Q: The target is an acyl carrier protein from Micromonosporaceae.

Target sequence: MNRPDVTAYLQRVITERLGRPVGMGDTLLDQTGFDSLAIVAVIDRVETDLGLEMDPDLLVPETFTDLGTLTEAVCRSDSRGTT

Starting binder: SEEEEEEEEIFEKAAEKLEKKKDEFIKEVDKTDDDEELDELLEDFVDEFERYFDSRVERYFRNRPNRRVKRNFEIFMPFLVYLMKQVVEKKKKQ

Predicted complex (target, then binder):
């Protein structure tokens, strides 16, 4: 998947989890409901749907700053080892 | 499989219980002004959380090789600790 497709996918997953839309300018960790359980659910769904394993070095709070940062982390993890 | 579904349900029930304890923790932080007491509240919360997961989740994992449930727990713990530490630090700055 390319970056725009990953971003759109992540936006949909997070919107579905929170029950309200999130935009590119939103700080994800400031969103009500985007807590540690939500983070785990999003990571689990991303890994399952995209058939990848997130780089452990990227599973840090800074990665969840915004959709752009999360997109980059997913794209970096995807390019490492998806066969 | 039924085993994988059972394992995920155990994690989800533990996480729900800890979300309620998180809400209680936040209320205690709001009532506390002393920085050393705030640090103790965080330590107590983390210790209680770890004991709960050790007694319920780790014991379950020892007998069941479900890598996904174990990984979900390993992701959940550091993020929960990070977020609760931010609550304490924000209170200290008031």
């Amino acid at each position: 998947m390319n970056r725009p497709d990953v971003t759109a996918y992540l936006q949909r997953v997070i919107t579905e989890r929170l029950g309200r839309p999130v935009g590119m300018g939103d700080t994800l960790l400031d969103q009500t409901g985007f807590d540690s359980l939500a983070i785990v659910a999003v990571i689990d769904r991303v890994e399952t749907d995209l058939g990848l394993e997130m780089d452990p070095d990227l599973l840090v709070p800074e990665t969840f700053t915004d959709l752009g940062t999360l997109t980059e982390a997913v794209c970096r993890s995807d390019s490492r080892g998806t066969t | 499989s039924e085993e994988e579904e059972e394992e995920e349900e155990i994690f989800e029930k533990a996480a729900e219980k800890l979300e309620k304890k998180k809400d209680e923790f936040i209320k205690e932080v709001d009532k506390t002004d002393d920085d050393e007491e705030l640090d103790e509240l965080l330590e107590d919360f983390v210790d209680e959380f770890e004991r709960y997961f050790d007694s319920r989740v780790e014991r379950y994992f020892r007998n069941r090789p479900n890598r996904r449930v174990k990984r979900n727990f390993e992701i959940f713990m550091p993020f929960l600790v990070y977020l609760m530490k931010q609550v304490v630090e924000k209170k200290k700055k008031q």

A: All structures and outcomes here are computed predictions, untested by experiment.

Q: My supervisor wants this checked: does the binder improve with leucine in place of Ile26 in its first helix and phenylalanine in place of Tyr82 in its third?

A: The starting design, our baseline, has no reliable placement on the target, so neither residue has known contacts. The two designs are predicted to be on par. The mutant's placement is equally uncertain, and the baseline stays.

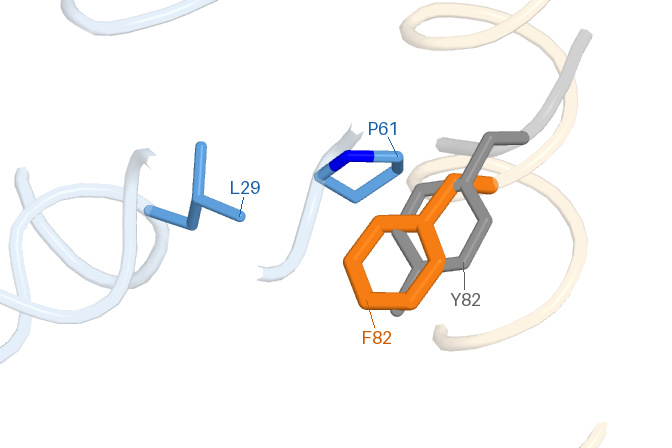
Phenylalanine in place of Tyr82 by target Leu29 and Pro61, with the old side chain gray, the new orange and target residues blue. These views use one predicted model apiece and draw its polar contacts as dashes; a bond that most other predictions lack is treated as absent in the text.

Q: Are histidine in place of loop residue Arg67, glutamate in place of Arg71 and isoleucine in place of Phe79, both in the third helix, tolerated without losing affinity?

A: No, predicted affinity falls. Neither design docks convincingly, so contacts cannot say why.

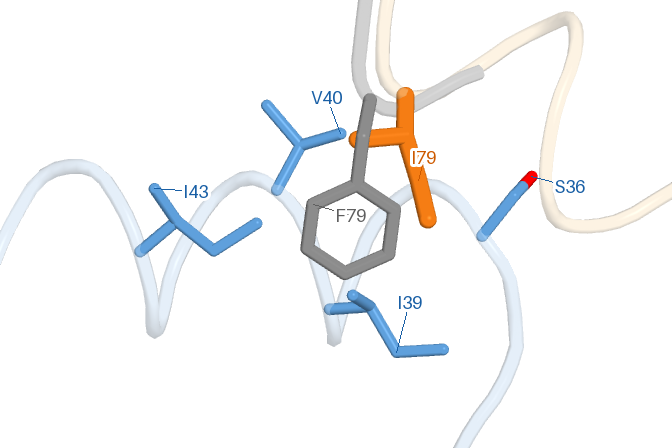
Isoleucine in place of Phe79 by target Ile39 and Val40, with the old binder overlaid on the new pose.

Q: Should I worry about histidine in place of Arg71 with valine in place of Phe79?

A: Yes, binding is predicted to worsen, again with no dependable pose to interpret.

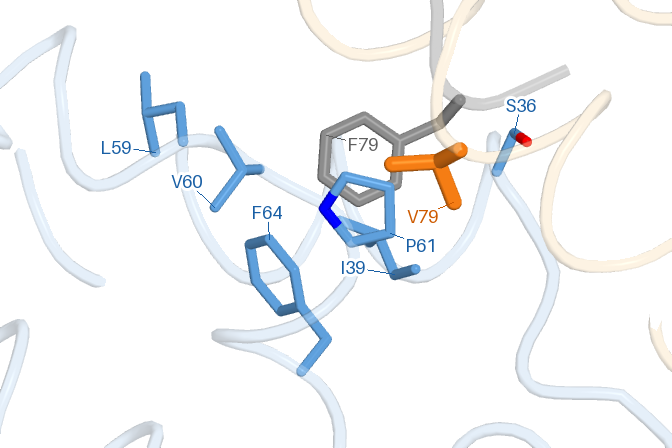
Valine in place of Phe79 by target Ile39, Leu59 and Phe64.

Q: How would binding shift with isoleucine in place of first-helix Phe11 and methionine in place of Arg67?

A: It is expected to weaken. The interface remains undefined, leaving the cause open.

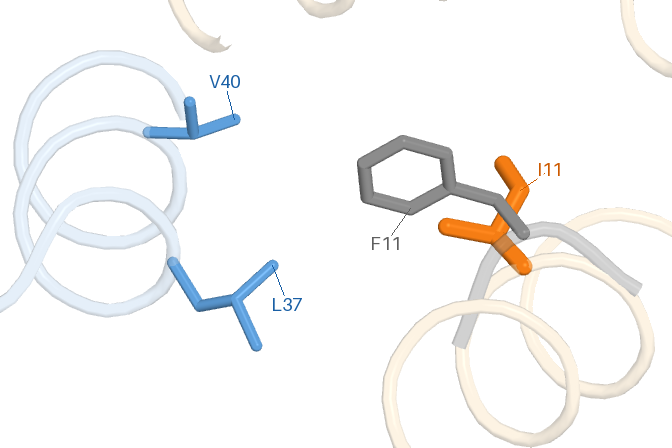
Isoleucine in place of Phe11 by target Leu37 and Val40.

Q: Do valine in place of Ile75 and asparagine in place of Phe79 make a better binder?

A: No, a poorer one in the prediction. Both reduce the third helix's hydrophobic surface, but without a settled pose, blaming that is guesswork.

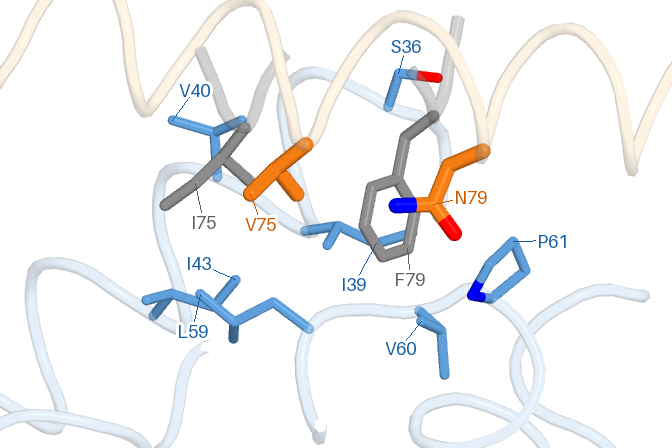
Valine in place of Ile75 and asparagine in place of Phe79 by target Ile39, Ile43 and Leu59.

Q: Is isoleucine in place of first-helix Lys22 tolerated?

A: No, computed affinity drops, with no trustworthy contacts to explain it. The starting design remains the baseline.

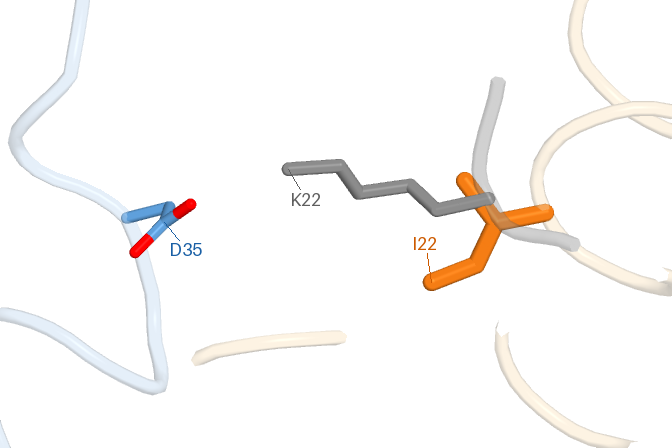
Isoleucine in place of Lys22 by target Asp35.

Q: Might glutamine in place of Leu80 and tyrosine in place of Gln86, both in the third helix, wreck binding?

A: No, they are predicted to enhance it, and this becomes the baseline. A credible pose appears: Gln80 hydrogen-bonds to the target's Ser36, while Tyr86 rests against its Leu29 and Asp30 and hydrogen-bonds to the latter. These directional bonds may fix the helix in position, though neither mutation can be credited alone.

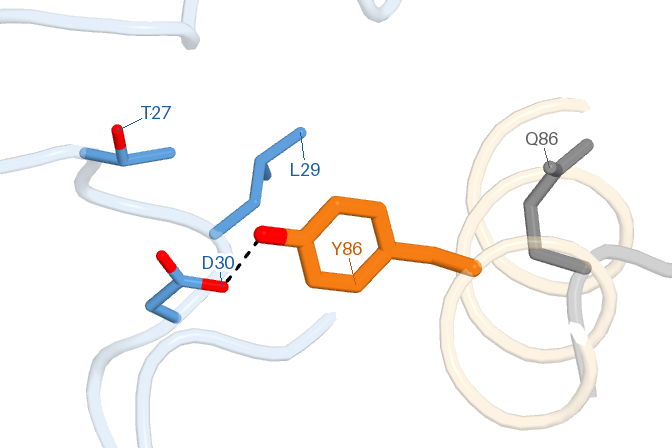
Tyrosine in place of Gln86 by target Thr27, Leu29 and Asp30.

Q: How would binding change with lysine in place of third-helix Pro78, which has no lasting target contact?

A: It is expected to strengthen, so Lys78 joins the baseline. It hydrogen-bonds to the backbone of the target's Leu59. Removing proline, which lacks the amide hydrogen used in helical bonding, may also steady the helix.

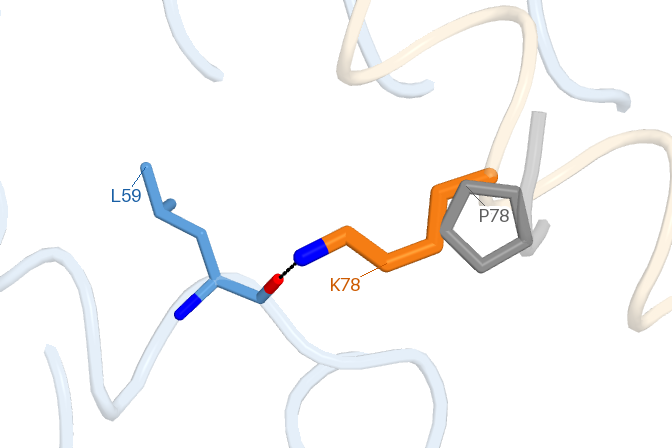
Lysine in place of Pro78 by target Leu59.

Q: Is the binder better with asparagine in place of Arg68, threonine in place of Gln80 and tyrosine in place of Leu83? On the target, Arg68 forms salt bridges with Asp44 and Glu47, Gln80 bonds to Ser36, and Leu83 touches Leu29 and Asp35.

A: No, it is predicted to be poorer. Thr80 keeps the hydrogen bonds, but Asn68 loses the salt bridges and Tyr83 only grazes the target's Leu29. Lost charge pairing and looser packing are plausible causes. The baseline stands.

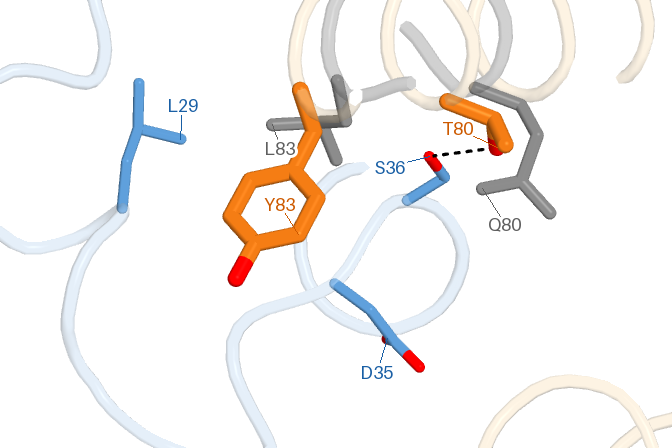
Threonine in place of Gln80 and tyrosine in place of Leu83 by target Leu29, Asp35 and Ser36.

Q: Are tyrosine in place of Phe76, alanine in place of Phe79 and methionine in place of Tyr82 tolerated? On the target, Phe76 touches Ser36 and Leu37; Phe79 covers Ile39, Leu59, Val60, Pro61 and Phe64; and Tyr82 meets Pro61.

A: Yes, and predicted affinity improves greatly, giving a new baseline. Tyr76 additionally reaches the target's Val40, Ala79 sits against its Ser36 and Ile39, and Met82 takes over the hydrophobic patch of Leu59, Val60, Pro61 and Phe64. Binder Arg71 also gains a hydrogen bond to the target's Met54 backbone.

Alanine may let the helix nestle closer while flexible methionine fills the vacated space. Earlier mutants with smaller residues at 79 fared worse, in other combinations, so shrinking it is no general recipe.

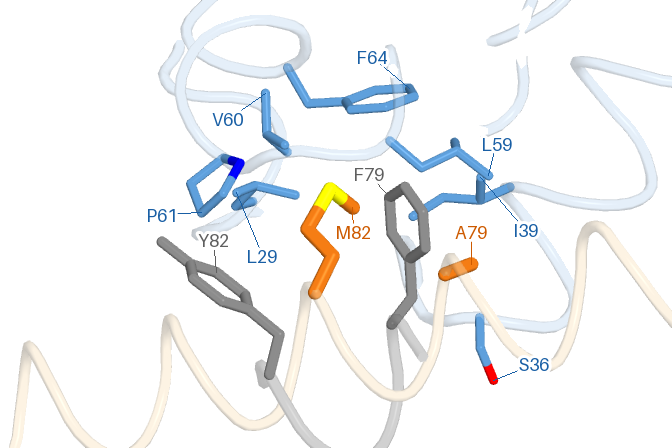
Alanine in place of Phe79 and methionine in place of Tyr82 by target Ile39, Leu59, Pro61 and Phe64.

Q: Should I worry about glutamine in place of Arg68, proline in place of Arg71 and isoleucine in place of Leu83? The arginines pair with the target's Asp44, Glu47 and Glu53, and Leu83 now touches its Asp35, Ser36 and Ile39.

A: Yes, binding is predicted to worsen sharply, so the baseline holds. Ile83 keeps those contacts, but positions 68 and 71 disengage and the binder shifts. Losing both positive charges beside an acidic patch probably matters, and proline may distort the helix.

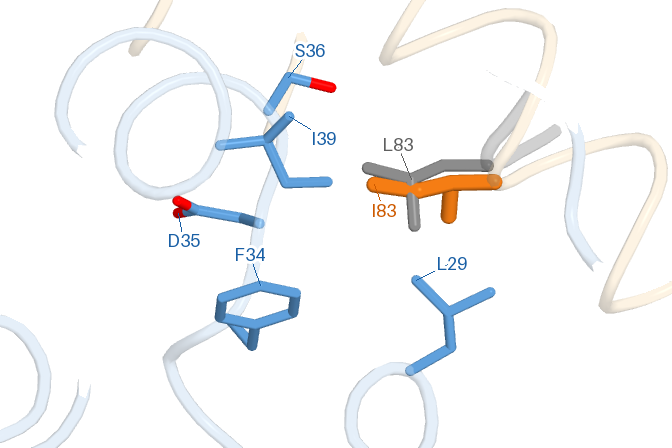
Isoleucine in place of Leu83 by target Asp35, Ser36 and Ile39.

Q: How would binding respond to histidine in place of Asn72, which touches target Val40 and Asp44, and lysine in place of Gln80, which bonds to target Ser36?

A: It is expected to weaken greatly, and the mutant is dropped. No reliable pose survives. The bulkier ring or the longer, charged lysine might not fit, but their effects cannot be separated.

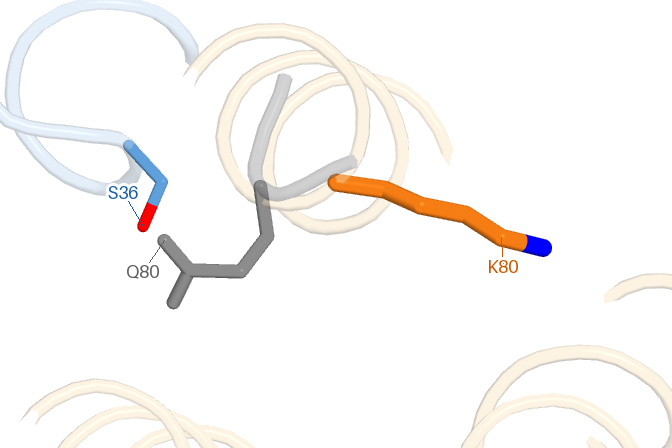
Lysine in place of Gln80 by target Ser36, with the mutant overlaid on the earlier design's pose.

Q: Is the binder better with valine in place of Arg68, partner to target Asp44 and Glu47, and asparagine in place of Lys78, now lying against target Pro56 and Leu59?

A: No, the prediction is poorer, and the baseline stays. Val68 loses hold of the target, and the shorter Asn78 keeps only Leu59. Every mutant that removes Arg68 fares worse, suggesting its charge matters, although it never changes alone.

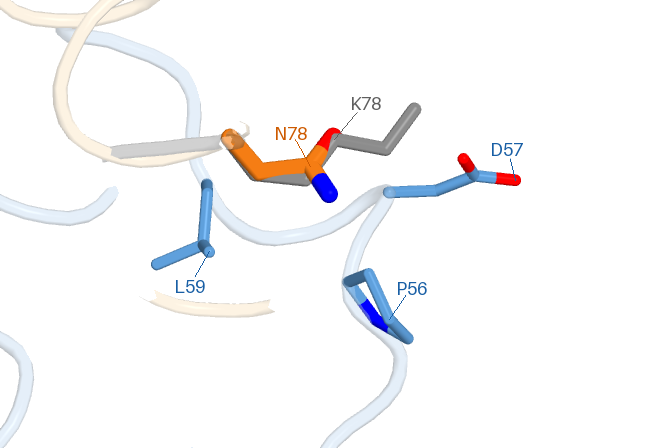
Asparagine in place of Lys78 by target Pro56, Asp57 and Leu59.

Q: Are lysine in place of Arg71 and phenylalanine in place of Met82 tolerated? Arg71 engages the target's Glu47, Glu53 and Met54 backbone, and Met82 covers the patch around target Pro61.

A: Yes, with predicted affinity about unchanged, so the baseline remains. Lys71 keeps only the Glu47 salt bridge, which binder Arg68 loses. Phe82 covers the same patch plus the target's Ile39. Extra packing may offset the lost polar contacts.

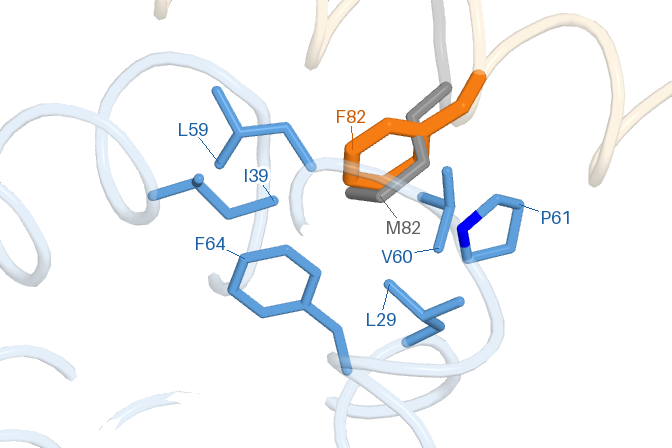
Phenylalanine in place of Met82 by target Ile39, Leu59, Pro61 and Phe64.

Q: Could leucine in place of Ile26 and valine in place of loop residue Asn66 wreck binding? Neither original residue steadily touches the target.

A: No, they are predicted to enhance it, and both enter the baseline. Neither new residue holds a target contact, yet binder Arg71 now packs against target Glu47, Asn72 hydrogen-bonds to target Asp44, and Ile75 reaches target Leu59. The effect seems indirect, perhaps through the binder's fold. Leu26 brought no gain in the first mutant, so its share is uncertain.

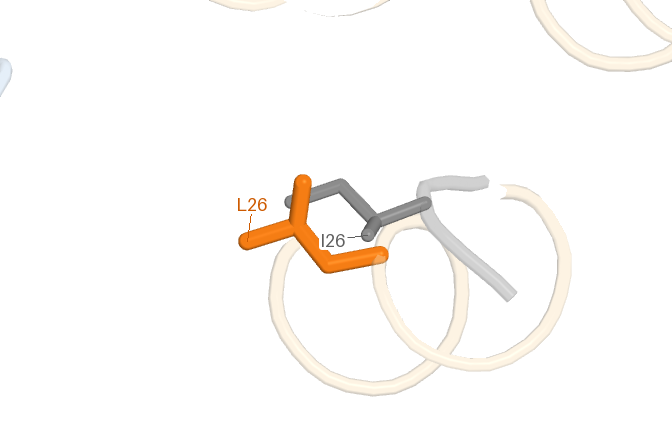
Leucine in place of Ile26, with no target residue close enough to draw.

Q: How would binding shift with isoleucine in place of Arg64, a loop residue without steady target contacts?

A: It is expected to weaken. Ile64 makes no lasting contact either, but binder Arg68 loses its packing against target Asp44, and Asn72 its hydrogen bond there. The loop may help position the start of the third helix.

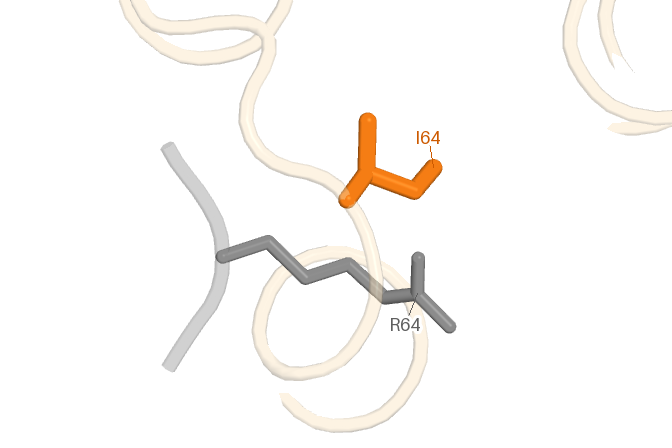
Isoleucine in place of Arg64, with the old binder overlaid on the new pose and no target residue nearby.

Q: Which design is best overall?

A: The baseline carrying Leu26, Val66, Tyr76, Lys78, Ala79, Gln80, Met82 and Tyr86, predicted to bind far better than the start.

Final binder: SEEEEEEEEIFEKAAEKLEKKKDEFLKEVDKTDDDEELDELLEDFVDEFERYFDSRVERYFRNRPVRRVKRNFEIYMKAQVMLMKYVVEKKKKQ

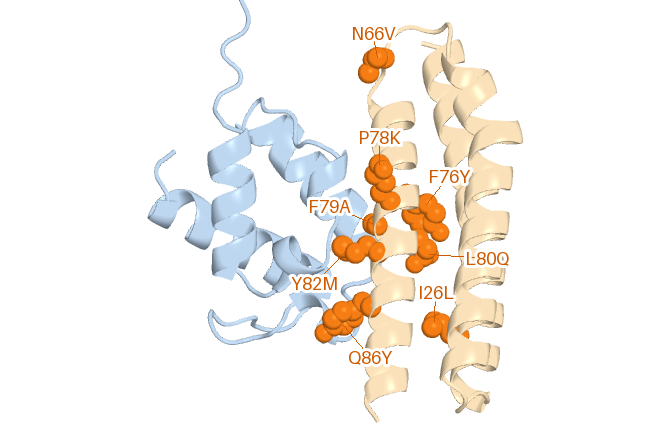
The final complex, with the target pale blue, the binder pale orange and side chains differing from the start as orange spheres.

Q: What does this target want from a binder?

A: The predictions favor one main helix with a hydrophobic middle and charged ends. Positive side chains at binder positions 68 and 71 meet the target's Asp44, Glu47 and Glu53, supported by Asn72. Centrally, binder Ile75, Tyr76, a small Ala79 and Leu83 cover the target helix from Ser36 to Ile43. Methionine at 82, or perhaps phenylalanine, fills the patch from target Leu59 to Phe64, with the long Lys78 alongside.

Hydrogen bonds tie binder Gln80 and first-helix Glu19 to target Ser36, though Glu19 lies near the like-charged target Asp35. At the far end, binder Tyr86 and Lys90 engage target Asp30.

The predictions argue against neutralizing positions 68 and 71, putting proline in this helix, combining histidine at 72 with lysine at 80, or assuming that loop residues such as Arg64 are free to change.